The target is a bacterial DUF503 domain-containing protein: MHVGTCEIRLRLHQIDSLKAKRGICKSLVAQLRNRFNVSVSEVEHLDSKEYLGLGIGSVSSSKAVIDQSFMRILEVLSDDRRFEVEDYAQTYL

The starting binder is a nanobody: QVQLQESGGGLVQPGGSLRLSCAASGLTSSRYIWSWYRQAPGKERELVATTNIRTDSTQYADSVKGRFTISRDNAKNTVSLQMNSLKPEDTAVYYCNLFAFVSGKFQFYWGQGTQVTVSS

Predicted starting complex, target first:
């Protein structure tokens, strides 16, 4: 059994309130959970209107499957116009 | 188009060192993240190291911490992996990987790989 984590920092575009950010975050988390076999939540930058820090966890018998999932998630996020991928870091436990 | 070319692989004795390099051609962005991956025969590909040109952040797999160092030369659009204290379990094909902002979005690019063999 392998467990992988991916932390992703997103730069948000022109957000006026934390309420608006939470709406984006809820939509994004639901989208990722529906499309991928992952656990996902906001884990950093909770009080920032400029950044959204996602934490993603995946479990599989294959590190390659986890790696593929994280790469596909990053591609999906890169196509979203509400934010930009600024950085990411992945680790296997 | 962006193309990646690895170099510097080879045969080395346990405890030895090698330096891998990867050069990007066709890269027009200053927004990218370099990674090194490796895959041993019959095993899964695994992440070795990453570095982000914008944030200057670096990360390493636990199996290589303290032995491997990722570095970059932004003027030459290259990334290097200095591998010290090499062990037989480091034997693998090493691939460079680039996650770069190109044509309005981030995309992944892969090199063809370079073989590293650690054997007495």
């Amino acid at each position: 059994m392998h467990v992988g984590t991916c932390e992703i920092r997103l730069r948000l575009h022109q957000i006026d309130s934390l309420k608006a950010k939470r709406g984006i975050c809820k939509s994004l988390v639901a989208q990722l959970r529906n499309r991928f076999n992952v656990s996902v939540s906001e884990v950093e930058h909770l009080d920032s209107k400029e950044y959204l820090g996602l934490g993603i966890g995946s479990v599989s018998s294959s590190k390659a499957v986890i790696d593929q999932s994280f790469m596909r998630i990053l591609e999906v996020l890169s196509d979203d116009r509400r934010f930009e991928v600024e950085d990411y870091a992945q680790t296997y436990l | 188009q962006v193309q990646l070319q690895e170099s510097g692989g080879g045969l080395v004795q346990p405890g030895g060192s090698l330096r891998l390099s990867c050069a990007a051609s066709g890269l027009t962005s200053s927004r990218y993240i370099w990674s090194w991956y490796r895959q041993a025969p019959g095993k899964e590909r695994e992440l070795v190291a990453t570095t982000n040109i914008r944030t200057d952040s670096t990360q390493y797999a636990d199996s290589v911490k303290g032995r491997f160092t990722i570095s970059r030369d932004n003027a030459k659009n290259t990334v290097s992996l200095q591998m010290n204290s090499l062990k037989p379990e480091d034997t693998a094909v090493y691939y460079c990987n680039l996650f770069a902002f190109v044509s309005g979005k981030f995309q992944f690019y892969w090199g063809q790989g370079t073989q590293v063999t650690v054997s007495s």

Residues are numbered sequentially along each chain, with no antibody numbering scheme. Nothing here has been measured: the structures and all effects on binding are a model's predictions.

The site spans a helix and the neighbouring strand. The target's helix presents M71 and L74 among the acids D67, E75 and D79, and its strand runs through E84, E86 and D87 to Y88 and Q90. At the start, the binder's Y37, F99, F108 and W110 cover the nonpolar patch formed by target M71, L74 and Y88, while CDR1 and CDR2 meet the strand. Each candidate is made from the incumbent, the best design so far, and compared with it.

## Candidate 1

With S57R in CDR2 and F99Y and Q107R in CDR3, the design scores far above the start and becomes the incumbent. Position 57 trades a hydrogen bond to target D87 for a salt bridge. Y99 keeps the phenylalanine's packing on target L74 and Y88, adds V85, and hydrogen-bonds to the L74 backbone. R107 only grazes target E75, where glutamine made no steady contact, but its neighbours F106 and F108 gain backbone hydrogen bonds to target S78 and E75. Positive charge and an anchored ring both plausibly suit this acidic site, though the credit cannot be divided.

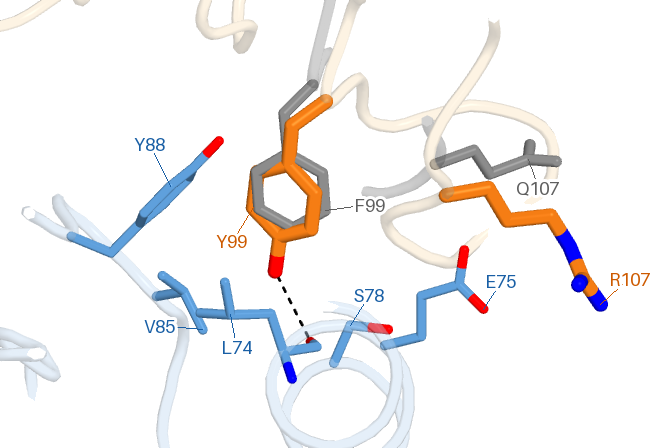
F99Y and Q107R near target L74, E75, S78, V85 and Y88, with old side chains gray, new ones orange and target residues blue. The close-ups each come from a single predicted structure, whose polar contacts are dashed; the description keeps to bonds found in a majority of the models.

## Candidate 2

The CDR3 substitutions F106V, R107L and F108R are predicted to be strongly deleterious. The model no longer places the binder with confidence, so there are no new contacts to read. In the incumbent, F106 lies on target S78 and F108 covers M71, L74, E75 and Y88. Putting a charge on that largely nonpolar patch is a likely cost, although both rings go at once.

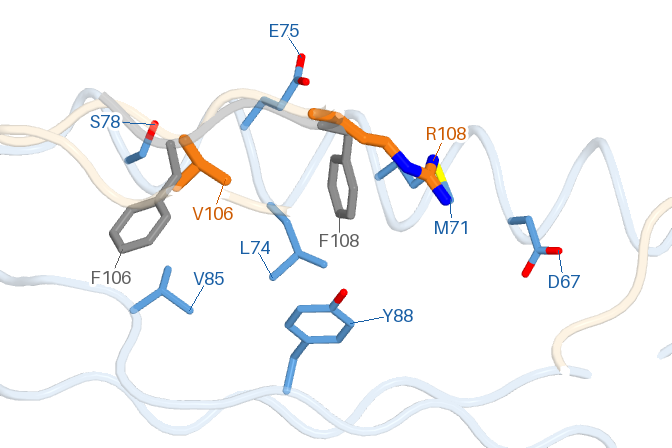
F108R and F106V, laid onto the earlier design's pose, near target M71, L74, E75, S78 and Y88.

## Candidate 3

Combining N52G and T55S in CDR2 with Y99F gives a candidate that scores below the incumbent. N52 had hydrogen-bonded to target D87 and the E86 backbone, and T55 had brushed the strand; neither replacement makes steady contact. Without the hydroxyl, F99 loses the bond to the target L74 backbone and packs on L74, E75 and S78, leaving V85 and Y88. Lost hydrogen bonds in either loop could explain the decline.

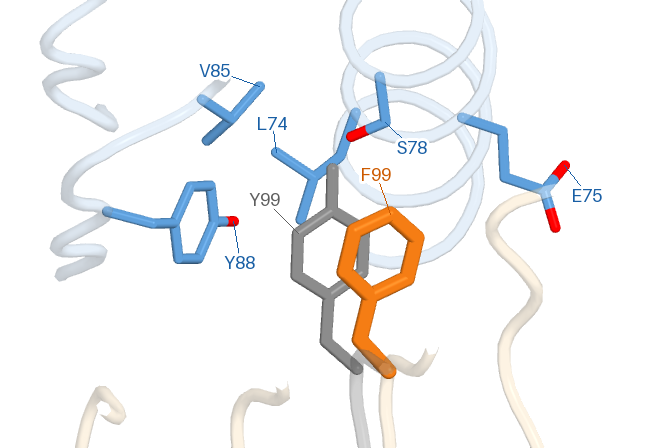
Y99F beside target L74, E75, S78, V85 and Y88.

## Candidate 4

R54N and Q59M, both in CDR2, together score far below the incumbent. R54 sat near the like charge of target R11, but formed a salt bridge with E84 and a hydrogen bond to the V85 backbone. The shorter, neutral asparagine holds neither. Methionine cannot repeat Q59's hydrogen bond to the target Q90 backbone and merely brushes Q90 and T91. The strand seems to need polar partners that can reach it.

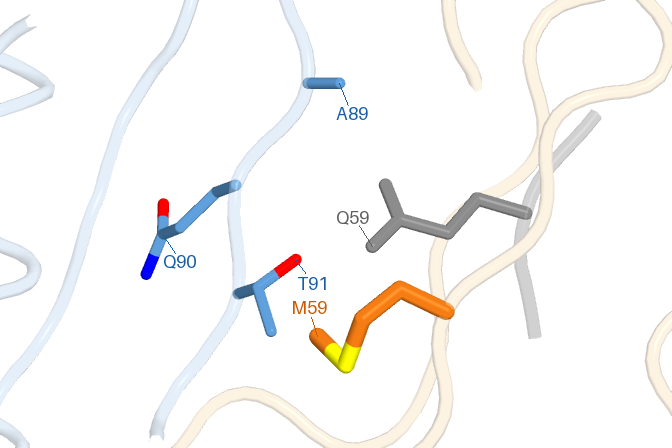
Q59M beside target A89, Q90 and T91.

## Candidate 5

K105G, alone in CDR3, is predicted to be beneficial and is carried forward. The lysine's salt bridge to target D79 goes, and glycine scarcely meets S78 and D79. However, the binder's R107 now pairs with D79 and packs on E75, while T55 settles against target E86. Removing the lysine may leave the acid to a better-placed partner, or glycine may let the loop turn more easily.

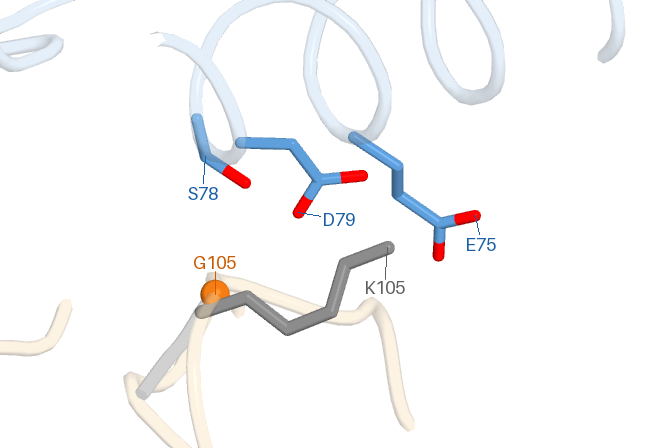
K105G near target E75, S78 and D79.

## Candidate 6

A candidate carrying R54L, Y99M and F106E falls far below the incumbent, and no reliable pose emerges. Leucine cannot make R54's salt bridge to target E84, and methionine lacks the ring and hydroxyl that Y99 sets against target L74. Glutamate replaces the ring on target S78 with a negative charge near E75 and D79. Any of these could be responsible.

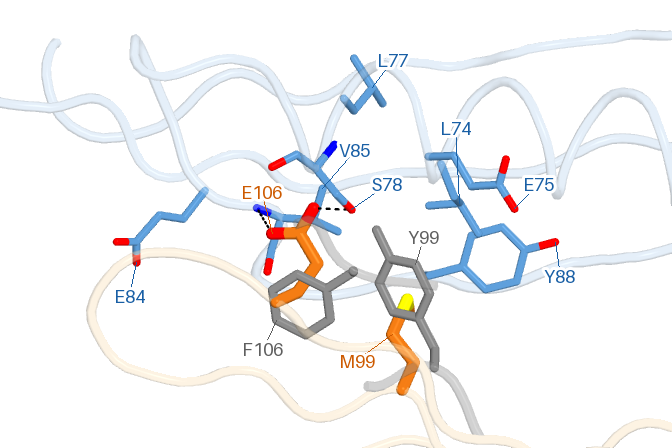
Y99M and F106E near target L74, E75, S78, V85 and Y88.

## Candidate 7

I33A in CDR1 with N52G in CDR2 scores above the incumbent and takes its place. Alanine still packs on target Y88, while G52 gives up the asparagine's hydrogen bonds and only skims D87 and Y88. The binder reseats: I53 packs on target D87 and Y88, the backbones of I53 and R54 hydrogen-bond to D87, and R57 now pairs with target E7 instead of D87. In the framework, Y37 gains packing on target D67 and M71.

Smaller side chains probably let CDR2 lie closer to the strand. N52G was also part of candidate 3, which scores lower, so its value may depend on the accompanying substitutions.

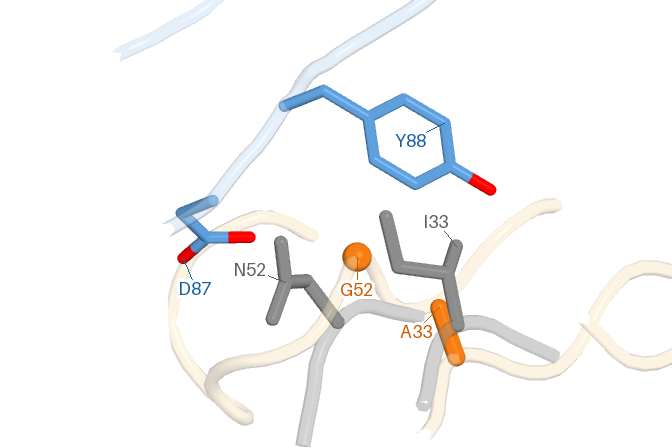
N52G and I33A near target D87 and Y88, with the old binder laid onto the new pose.

## Candidate 8

Pairing T50Y in CDR2 with Y99F is predicted to be deleterious by a wide margin. T50 had only light contact with target Y88 and Q90, whereas tyrosine packs on Y88 and hydrogen-bonds to its backbone. Yet the binder's L47 loses its hold on target Q90 and Y92, and Q59 leaves A89, suggesting that the added bulk props the surfaces apart. F99 keeps its packing but again forfeits the hydrogen bond to target L74.

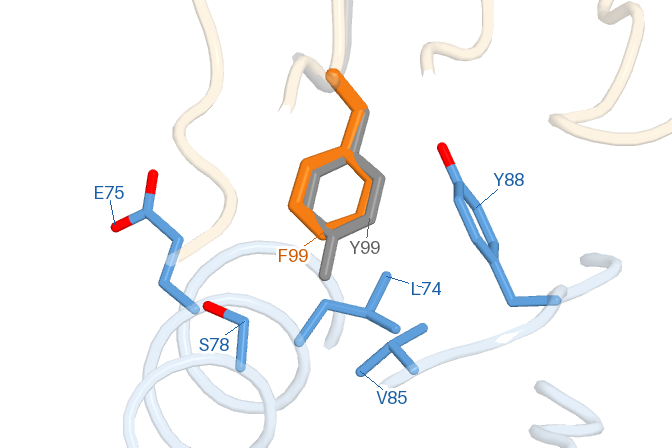
Y99F among target L74, E75, S78, V85 and Y88.

## Candidate 9

On its own, F108M scores far below the incumbent. The phenylalanine packs across target M71, L74 and E75, with its backbone hydrogen-bonded to E75; with methionine, the model finds no convincing placement. Since methionine is also hydrophobic, the helix probably requires the broad, rigid face of the ring.

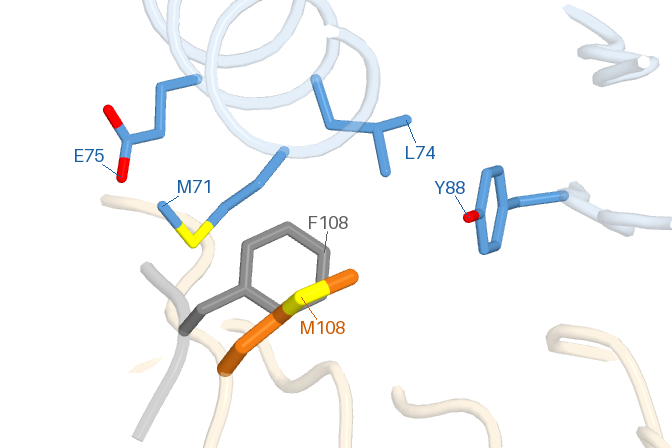
F108M near target M71, L74, E75 and Y88.

## Candidate 10

The CDR2 pair T50L and I53Y is predicted to be markedly deleterious. Leucine packs on target Y88, which threonine only brushed. Y53 abandons the isoleucine's contacts with target D87 and Y88, instead packing on E86 and hydrogen-bonding to the V85 and E86 backbone. As in candidate 8, the binder's L47 loses its backbone bond to target Y92. Larger residues appear to make new contacts at the expense of the overall fit.

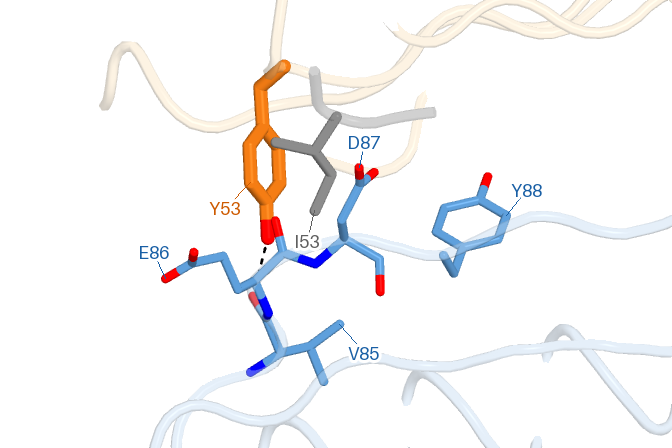
I53Y along target V85, E86, D87 and Y88.

## Candidate 11

T50L, I53F and F108I together score well below the incumbent, leaving the binding pose uncertain. The first two add bulk beside target Y88, and the third replaces the ring on target M71 and L74 with a branched chain. Given candidate 9, losing that ring may be enough.

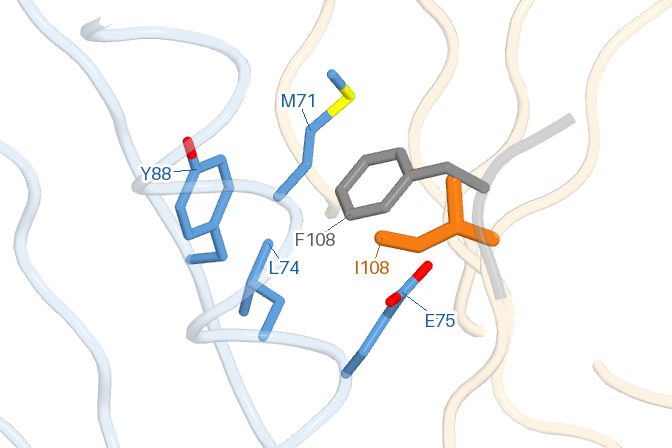
F108I near target M71, L74, E75 and Y88.

## Candidate 12

For R54F, R57A and F108N, the predicted effect is strongly deleterious, with no dependable pose. Both arginines had packed on target D87, and R57 had also paired with E7. Removing R54's charge near target R9 might help, but any benefit is hidden by changes that strip CDR2 of its arginines and put a small polar amide over the helix's nonpolar patch.

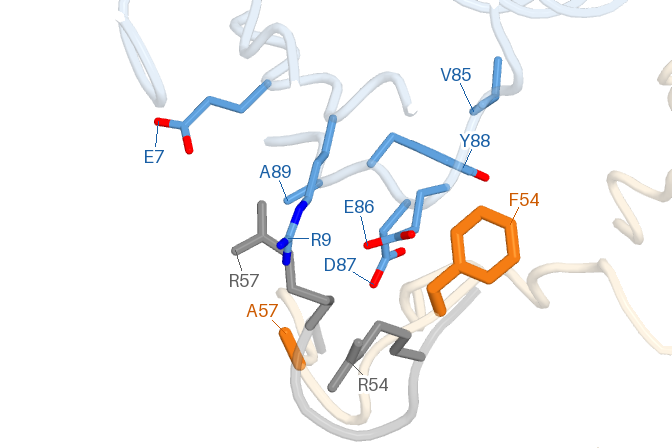
R54F and R57A, laid onto the earlier design's pose, near target E7, R9, E86 and D87.

## Candidate 13

With R31Y in CDR1 and I53K in CDR2, the design scores far below the incumbent. R31 had formed a salt bridge with target E84 and a hydrogen bond to the V85 backbone, and I53 had rested on D87 and Y88. Neither new residue keeps a steady contact, even though lysine's charge would seem to suit the acidic strand.

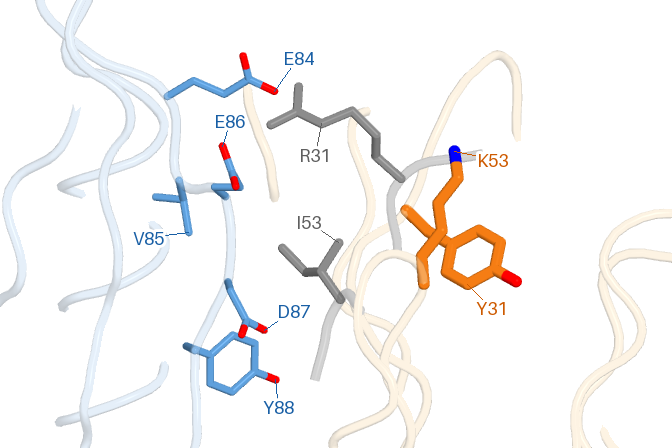
I53K and R31Y along target E84, V85, E86, D87 and Y88.

## Candidate 14

I53N with F108H is predicted to be heavily deleterious, and the model cannot settle on a pose. Asparagine is about the size of isoleucine but is a polar substitute for its packing on target Y88. Histidine keeps a ring at 108, though a smaller, more polar one that presumably suits target M71 and L74 less well.

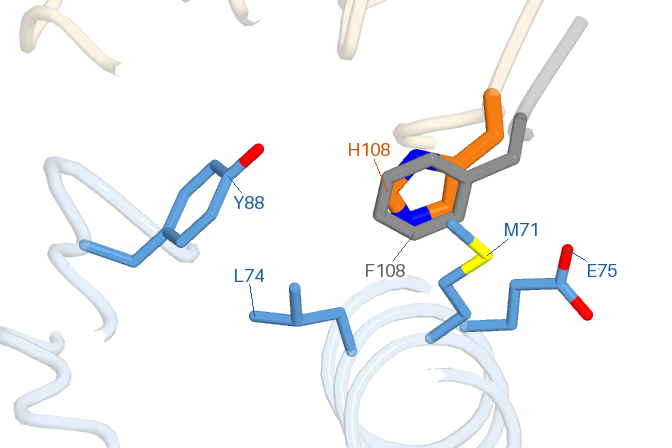
F108H near target M71, L74, E75 and Y88.

## Candidate 15

S35P in CDR1, together with R54W and R57K, scores far below the incumbent and yields no trustworthy pose. S35 only grazes target Y88, but proline could distort the binder's own strand. Tryptophan brings bulk against target D87, and lysine keeps the charge that paired with E7 but shortens its reach. These effects cannot be separated.

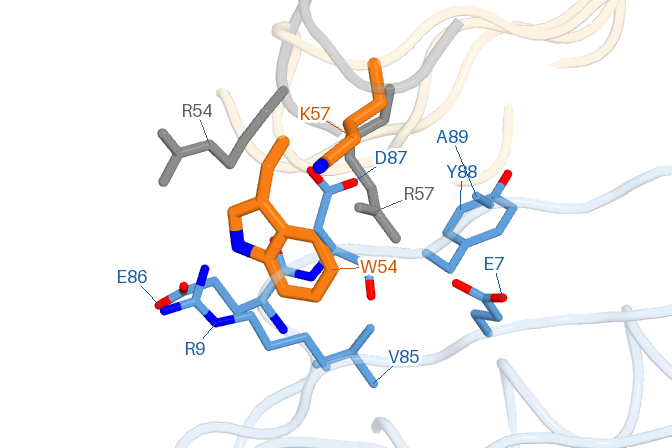
R54W and R57K, laid onto the earlier design's pose, near target E7, R9, E86 and D87.

## Candidate 16

The single substitution I53R is predicted to be sharply deleterious. Position 53 loses its packing on target D87 and Y88 and its backbone hydrogen bond to D87, and the arginine finds no steady partner among the nearby acids. Tyrosine, phenylalanine, lysine and asparagine here also appear only in lower-scoring candidates. A compact, branched hydrophobe probably seats the loop so that its backbone can meet the target.

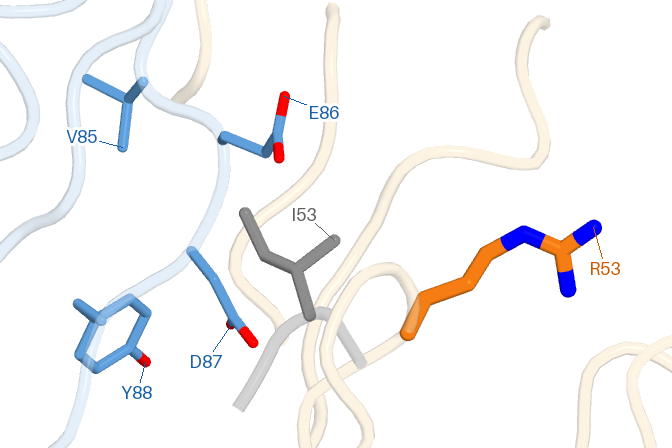
I53R along target V85, E86, D87 and Y88.

## What the target wants

The best design overall is candidate 7, which carries I33A, N52G, S57R, F99Y, K105G and Q107R. It scores far above the start, and its interface is predicted with confidence.

Its sequence is: QVQLQESGGGLVQPGGSLRLSCAASGLTSSRYAWSWYRQAPGKERELVATTGIRTDRTQYADSVKGRFTISRDNAKNTVSLQMNSLKPEDTAVYYCNLYAFVSGGFRFYWGQGTQVTVSS

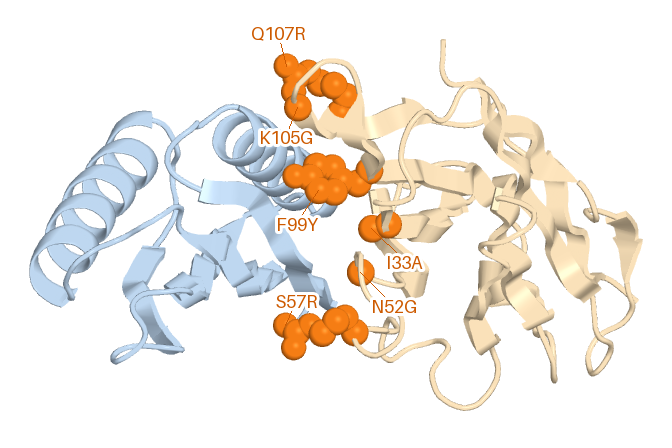
The whole final complex, with the target pale blue, the binder pale orange and side chains that differ from the start as orange spheres.

On the helix, the predictions favor aromatic cover for target M71 and L74. Binder F108 has the clearest support, since even methionine cannot stand in for it. Y99 adds a hydrogen bond to its packing, though it is never tested alone, and Y37, F106 and W110 complete the cover.

On the strand, they favor isoleucine at binder position 53 against target D87 and Y88, with small residues at 33, 50 and 52 that appear to allow a close approach. Framework L47 and CDR2's Q59 hold the far end, around target Q90.

Around the rim, the favored design pairs binder R31, R57 and R107 with target E84, E7 and D79, and keeps R54 against D87. Placement matters more than total charge, since glycine scores above lysine at 105 and isoleucine far above arginine at 53. The predictions argue against replacing the ring at 108 or putting charge at 53 and, less directly, against adding bulk at 50 or removing the arginines that face the strand.